# Reviewing a minibinder against a DUF4180 domain-containing protein

The target is a DUF4180 domain-containing protein, possibly represented here by a single domain. Its site combines helices and neighbouring loops, with both nonpolar and charged side chains.

Target sequence: MSTPSPTLVDIGGKRVLQFDAAGPALATGQDTNDLISAAWEHEAEWLALPAARVHPDFFRLETRIAGELIQKFVNYRLQCAVVGDISAYLADSKSLRDFAYETNRGRVFWMLDDMAALTARLTASQG

Starting binder, 68 residues: MNEKERKEKIKILKKHGKKLREIIDNGSGIEDFLEEADLIELLMIVYKENGIITDEDIEDILEFMKRL

Backbone model:
Amino acid sequence: MSTPSPTLVDIGGKRVLQFDAAGPALATGQDTNDLISAAWEHEAEWLALPAARVHPDFFRLETRIAGELIQKFVNYRLQCAVVGDISAYLADSKSLRDFAYETNRGRVFWMLDDMAALTARLTASQG
Amino acid sequence: MNEKERKEKIKILKKHGKKLREIIDNGSGIEDFLEEADLIELLMIVYKENGIITDEDIEDILEFMKRL
Repeated sequence: MSTPSPTLVDIGGKRVLQFDAAGPALATGQDTNDLISAAWEHEAEWLALPAARVHPDFFRLETRIAGELIQKFVNYRLQCAVVGDISAYLADSKSLRDFAYETNRGRVFWMLDDMAALTARLTASQG
Repeated sequence: MNEKERKEKIKILKKHGKKLREIIDNGSGIEDFLEEADLIELLMIVYKENGIITDEDIEDILEFMKRL
């Protein structure tokens, strides 16, 4: 019936809003304001989006969904990680691989294997 | 700013700008063009937010691309 509400967790001193693995698609290009509102409601600094819920079009760079979402999150000083297996998308797009490499070396948006990887990254960057 | 890193990332953006020109010249199609264009935009966002490049750098790169 209803999707579980996202859970706010503290990881490495950061407030992370963790979205449940089950539920409607996220990062669709139509839900960016809803994601920002959820972050604001919970006073989250990070959103953790399970890869399985992220709409496949997000990973197709030509749709501009990723660019528009990331730019808006930057404007609202919100960081985001997609957590889960995206290896199929990476296999299909050199551009996505190039983006993943560069964005994972930054501090704005990450695409990581799982929550353990996110936890390790946030804990290592405690400052 | 880290000047070495700034110059390195500007080179990466210029390389992708040249690739975008090649896509246009080869007639590879609209999806290839949009994918490369959006990648360039994403990299600019990432590099700017990480403090590696400035708005002036972005303007210079966009001008460079217009003249290719």

In the starting complex, the binder's second helix lies against target L61, F99 and their neighbours. Binder K9, E31 and E41 form salt bridges with target E102, R60 and R64, respectively.

All structures and outcomes are computed, so statements about binding describe the predicted quality of the interface and have not been tested experimentally. Each variant is built on and compared with the template, the best design so far. The binder residues discussed are numbered 50 or below, and the target residues 60 or above.

## 1. E35Y/L43R

E35Y/L43R is predicted to destabilize the complex severely. In the template, E35 hydrogen-bonds to target S93 and rests against S95, while L43 meets target E102. The variant cannot be placed reliably, so contacts cannot show which replacement is responsible.

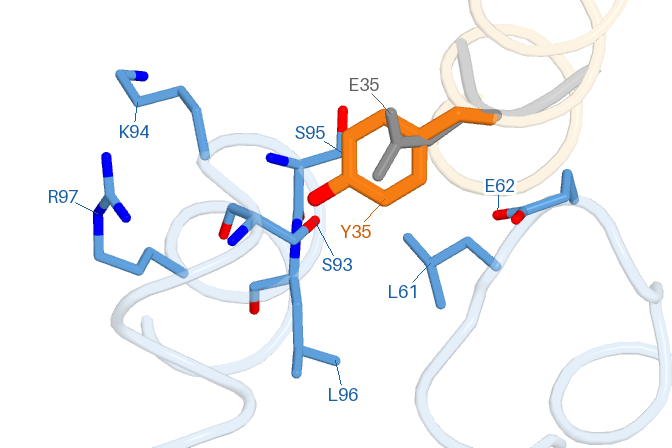
E35Y is overlaid on the template's pose near target S93 and S95, with the old side chain gray, the new one orange and target residues blue. Here and below, any dashes link polar atoms that lie close in one sampled model; the discussion ignores those that don't recur across predictions.

## 2. E35L/L42F

With E35L/L42F, predicted binding is greatly reduced. Leucine cannot reproduce the E35 hydrogen bond, and phenylalanine may crowd the space L42 occupies among target L61, G67 and F99. Both explanations are tentative, as no dependable binding geometry emerges.

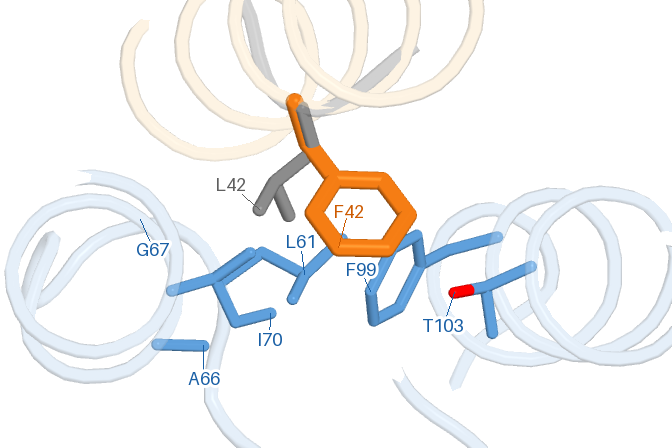
L42F is overlaid on the template's pose beside target L61, G67 and F99.

## 3. D32A/I45L

D32A/I45L is predicted to stabilize the complex and becomes the template. Position 32 has no lasting target contact before or after. Whereas I45 touches only target Q71, L45 also reaches I70 and V74. Leucine branches farther from the backbone, which may suit this nonpolar patch, although neither replacement is tested alone.

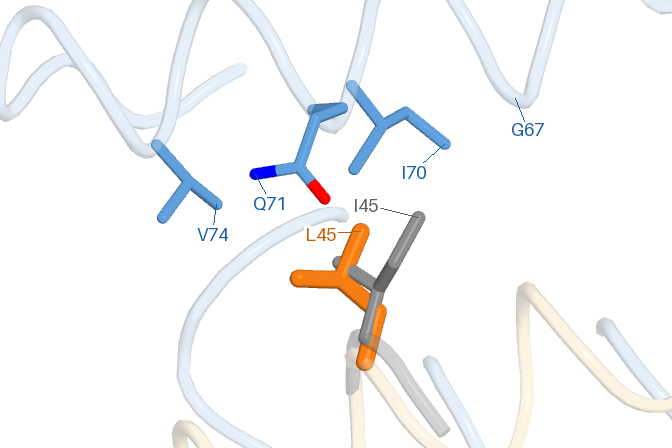
I45L is shown with target G67, I70, Q71 and V74.

## 4. E36Q/E49A

Predicted binding is improved by E36Q/E49A, and both replacements carry forward. Position 36 only grazes target S95 in either form. A49 stays against target V74 and V108 but loses a backbone hydrogen bond to R107. Elsewhere, binder H16 gains contact with target D98, L43 reaches F99, and V46 shifts from T103 to V108. Removing a charge beside two valines plausibly helps, but the contributions cannot be separated.

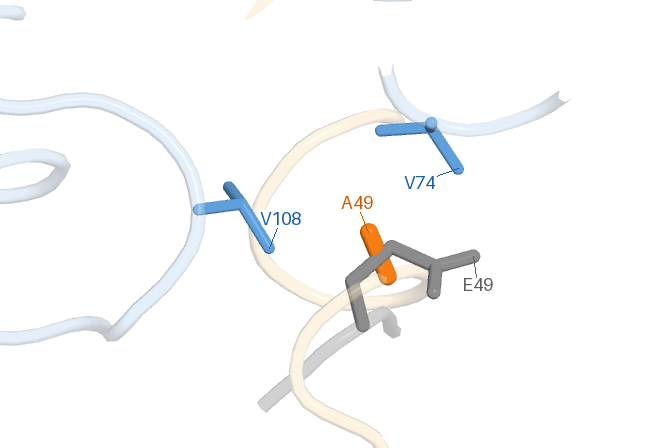
E49A appears beside target V74 and V108.

## 5. L39H/L45I

L39H/L45I sharply reduces predicted binding. H39 keeps leucine's contacts with target L61, S95 and D98 but loses F99, while I45 trades target I70 for G67. Binder L43 also loses F99. Polar histidine may be a poor partner for this nonpolar surface, though the return to isoleucine could contribute.

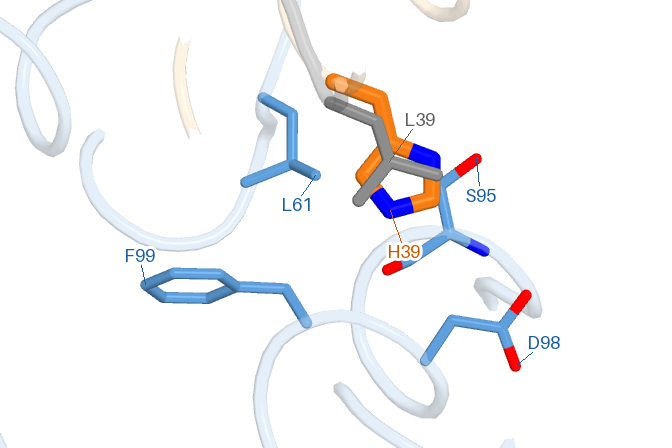
L39H is shown among target L61, S95, D98 and F99.

## 6. L39I/L45T

L39I/L45T is predicted to destabilize the complex strongly. I39 no longer touches target D98, and the smaller, polar T45 keeps Q71 but loses I70. Added contacts at binder D38 and V46 do not compensate. Both new side chains branch next to the backbone, so they may lack leucine's reach and support the helix less well.

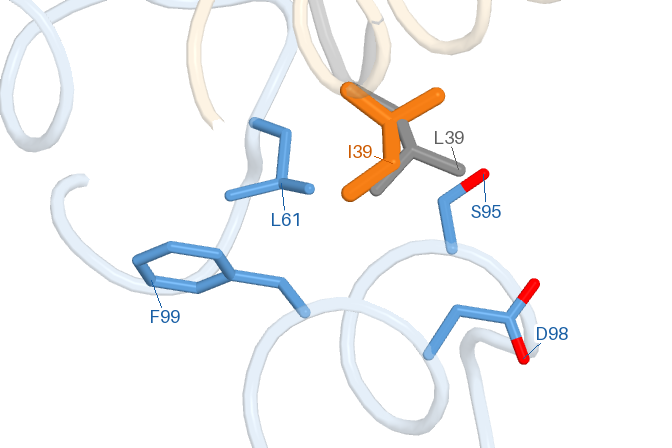
L39I is drawn with target L61, S95, D98 and F99.

## 7. D38K/N50F

For D38K/N50F, predicted binding is greatly reduced. K38 turns a salt bridge with target R64 into a close approach of positive charges. F50 retains contact with target G106 and reaches V108, but binder V46 and A49 both lose V108. Repulsion, displacement by the bulky ring, or both could explain the result.

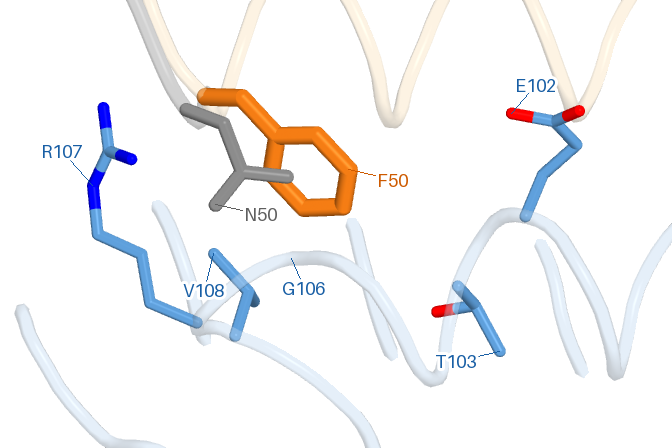
N50F is shown near target G106, R107 and V108.

## 8. K19E

K19E leaves predicted binding essentially unchanged and is not kept. On the binder's first helix, K19 has no persistent target contact, and E19 merely brushes target K94. Reversing the charge at this peripheral position appears to offer little.

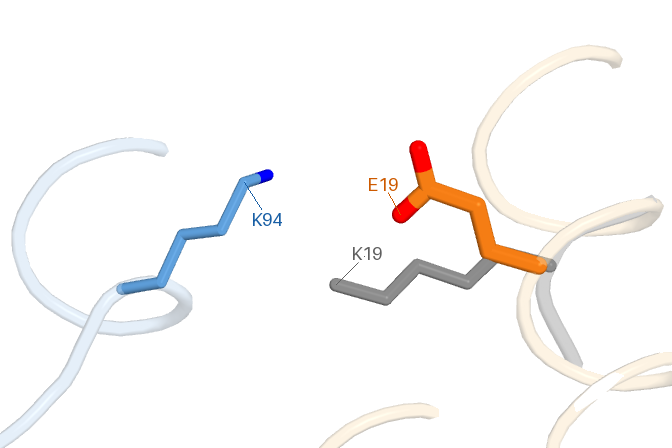
K19E appears with target K94.

## 9. L43Y/L45F

L43Y/L45F is predicted to destabilize the complex severely. In the template, L43 lies against target F99 and E102, and L45 against I70 and Q71. Aromatic rings may be too large for one or both spaces, but the variant's placement is too uncertain to tell.

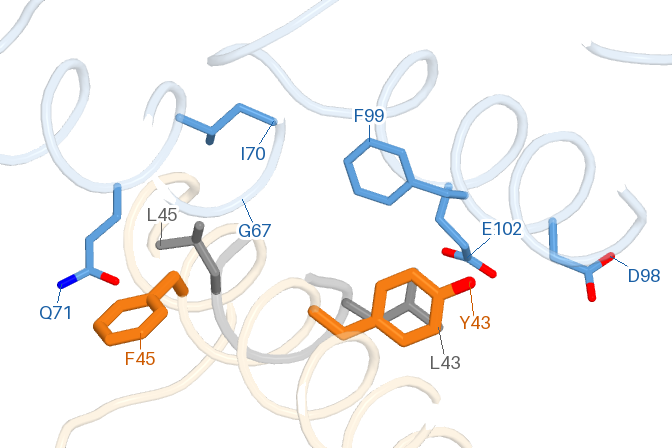
L43Y/L45F is shown with target I70, Q71, F99 and E102.

## 10. L43I/V46N

L43I/V46N brings a large reduction in predicted binding. I43 loses target F99, and N46 exchanges nonpolar contact with target V108 for a hydrogen bond to the E102 backbone. The salt bridge from binder K9 to E102 also disappears. The new hydrogen bond apparently cannot make up for these losses.

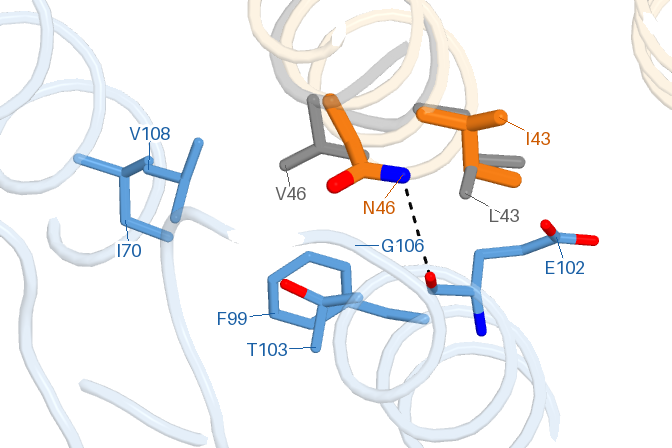
L43I/V46N is drawn near target F99, E102 and V108.

## 11. N2D

With N2D, predicted binding is about the same, and the template stands. This loop position near the binder's N terminus makes no sustained target contact with either side chain.

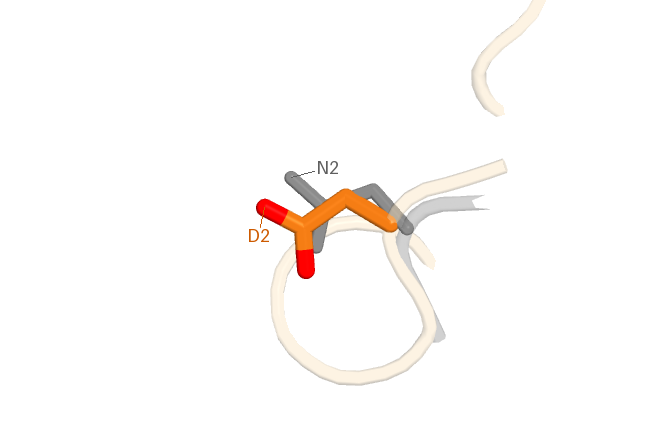
N2D is shown with no target residue close enough to draw.

## 12. E41Q/L43V

E41Q/L43V is predicted to destabilize the complex. Neutral Q41 gives up the salt bridge to target R64 and scarcely reaches that residue. The shorter V43 keeps target E102 but loses F99. Either loss could account for the decline.

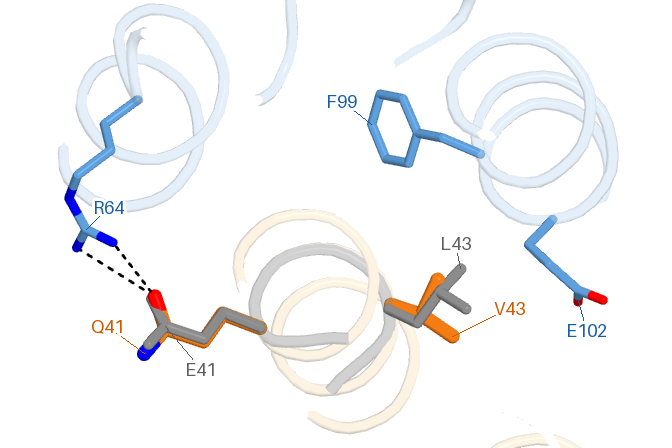
E41Q/L43V appears alongside target R64, F99 and E102.

## 13. L34D

L34D leaves predicted binding effectively unchanged, so leucine stays. Both side chains rest against target E62, suggesting that this contact does not depend on a nonpolar residue.

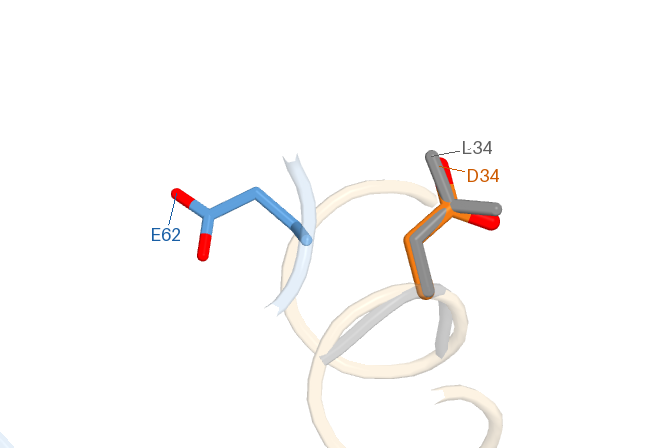
L34D is shown next to target E62.

## 14. L39N/L42G

With L39N/L42G, predicted binding is drastically reduced. Both template leucines contact target L61 and F99. Making one polar and removing the other's side chain probably strips away central hydrophobic packing, although the variant yields no reliable arrangement to inspect.

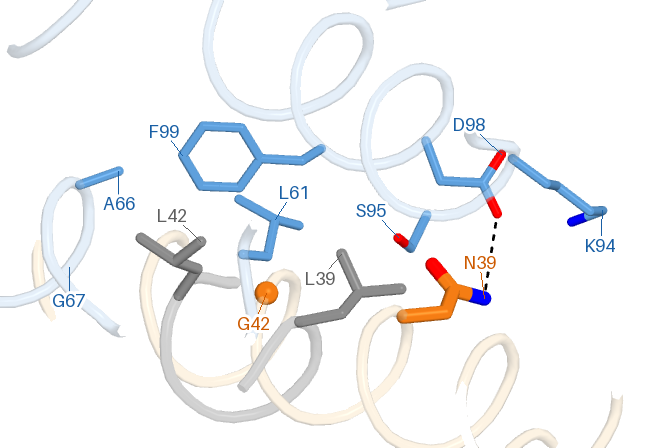
L39N/L42G is drawn with target L61, G67, S95 and F99.

## 15. L42V

L42V alone is predicted to destabilize the complex. Valine keeps target F99 but loses L61 and G67, and binder V46 shifts from target V108 to T103. Being nonpolar seems insufficient at position 42, where leucine's length probably lets it span the site.

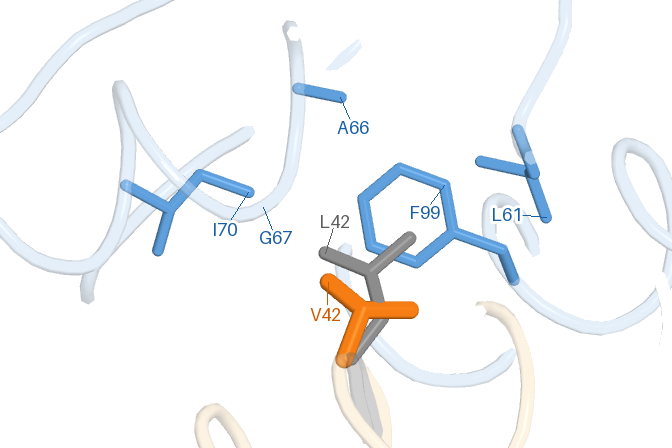
L42V is shown among target L61, G67 and F99.

## 16. D38S

D38S is predicted to stabilize the complex and joins the template. Serine gives up the salt bridge to target R64, instead touching L61 and hydrogen-bonding to its backbone. Binder L42 also gains target A66. A small hydroxyl-bearing side chain may let the helix settle more snugly, outweighing the lost charge pair.

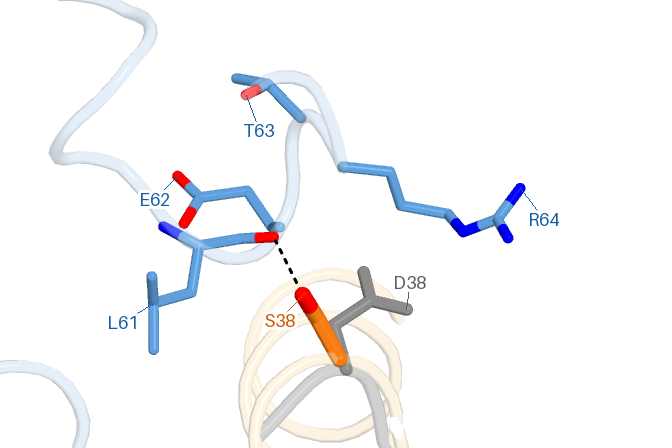
D38S appears beside target L61, E62, T63 and R64.

## 17. L39T/V46Q

L39T/V46Q greatly reduces predicted binding. T39 hydrogen-bonds to target S95 but loses L61, D98 and F99. Q46 leaves target V108 to touch T103 and hydrogen-bond to the E102 backbone, while binder L42 loses A66. As in variant 10, hydrogen bonds seem a poor exchange for nonpolar packing.

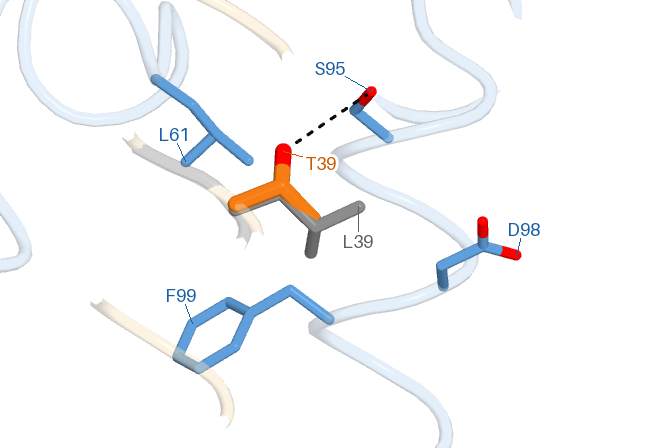
L39T is shown with target L61, S95, D98 and F99.

## The resulting design

The best design is variant 16, which carries D32A/E36Q/D38S/I45L/E49A. Its predicted binding is greatly improved over the start, and its interface is modelled with confidence.

Final sequence: MNEKERKEKIKILKKHGKKLREIIDNGSGIEAFLEQASLIELLMLVYKANGIITDEDIEDILEFMKRL

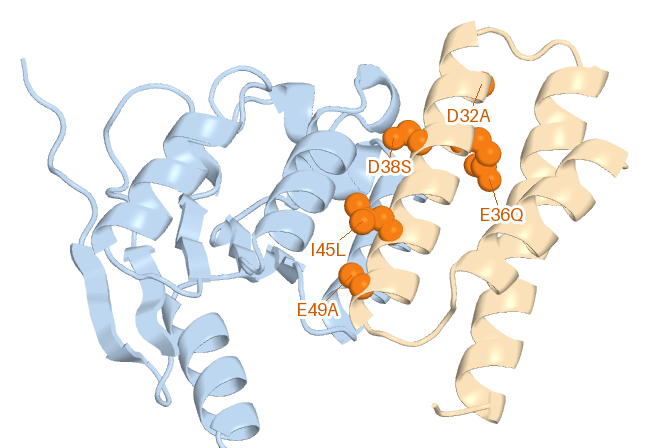
The whole final complex shows the target in pale blue and the binder in pale orange, with side chains that differ from the start as orange spheres.

## What this target wants from a binder

The predictions favor a helix with a leucine-rich face. Binder L39 and L42 cover target L61 and F99, L43 meets F99 and E102, and L45 lies against I70 and Q71. Smaller nonpolar residues extend this face, with V46 on target V108 and A49 on V74 and V108. Among these positions, only 42 is tested alone, so the other preferences are inferred from paired replacements.

Around that face, the predictions favor serine over aspartate at binder position 38, where it can reach the target L61 backbone. The best design also keeps the salt bridges of binder K9, E31 and E41, and hydrogen bonds from E35, Y47 and N50 to target S93, E102 and R107, respectively. The replacements tried at binder positions 2, 19 and 34 make little predicted difference.

The predictions argue against shortening L42. With less certainty about individual causes, they also disfavor aromatic rings at binder positions 42, 43, 45 and 50, a positive charge facing target R64, and polar side chains at 39 or 46, even when these add a hydrogen bond.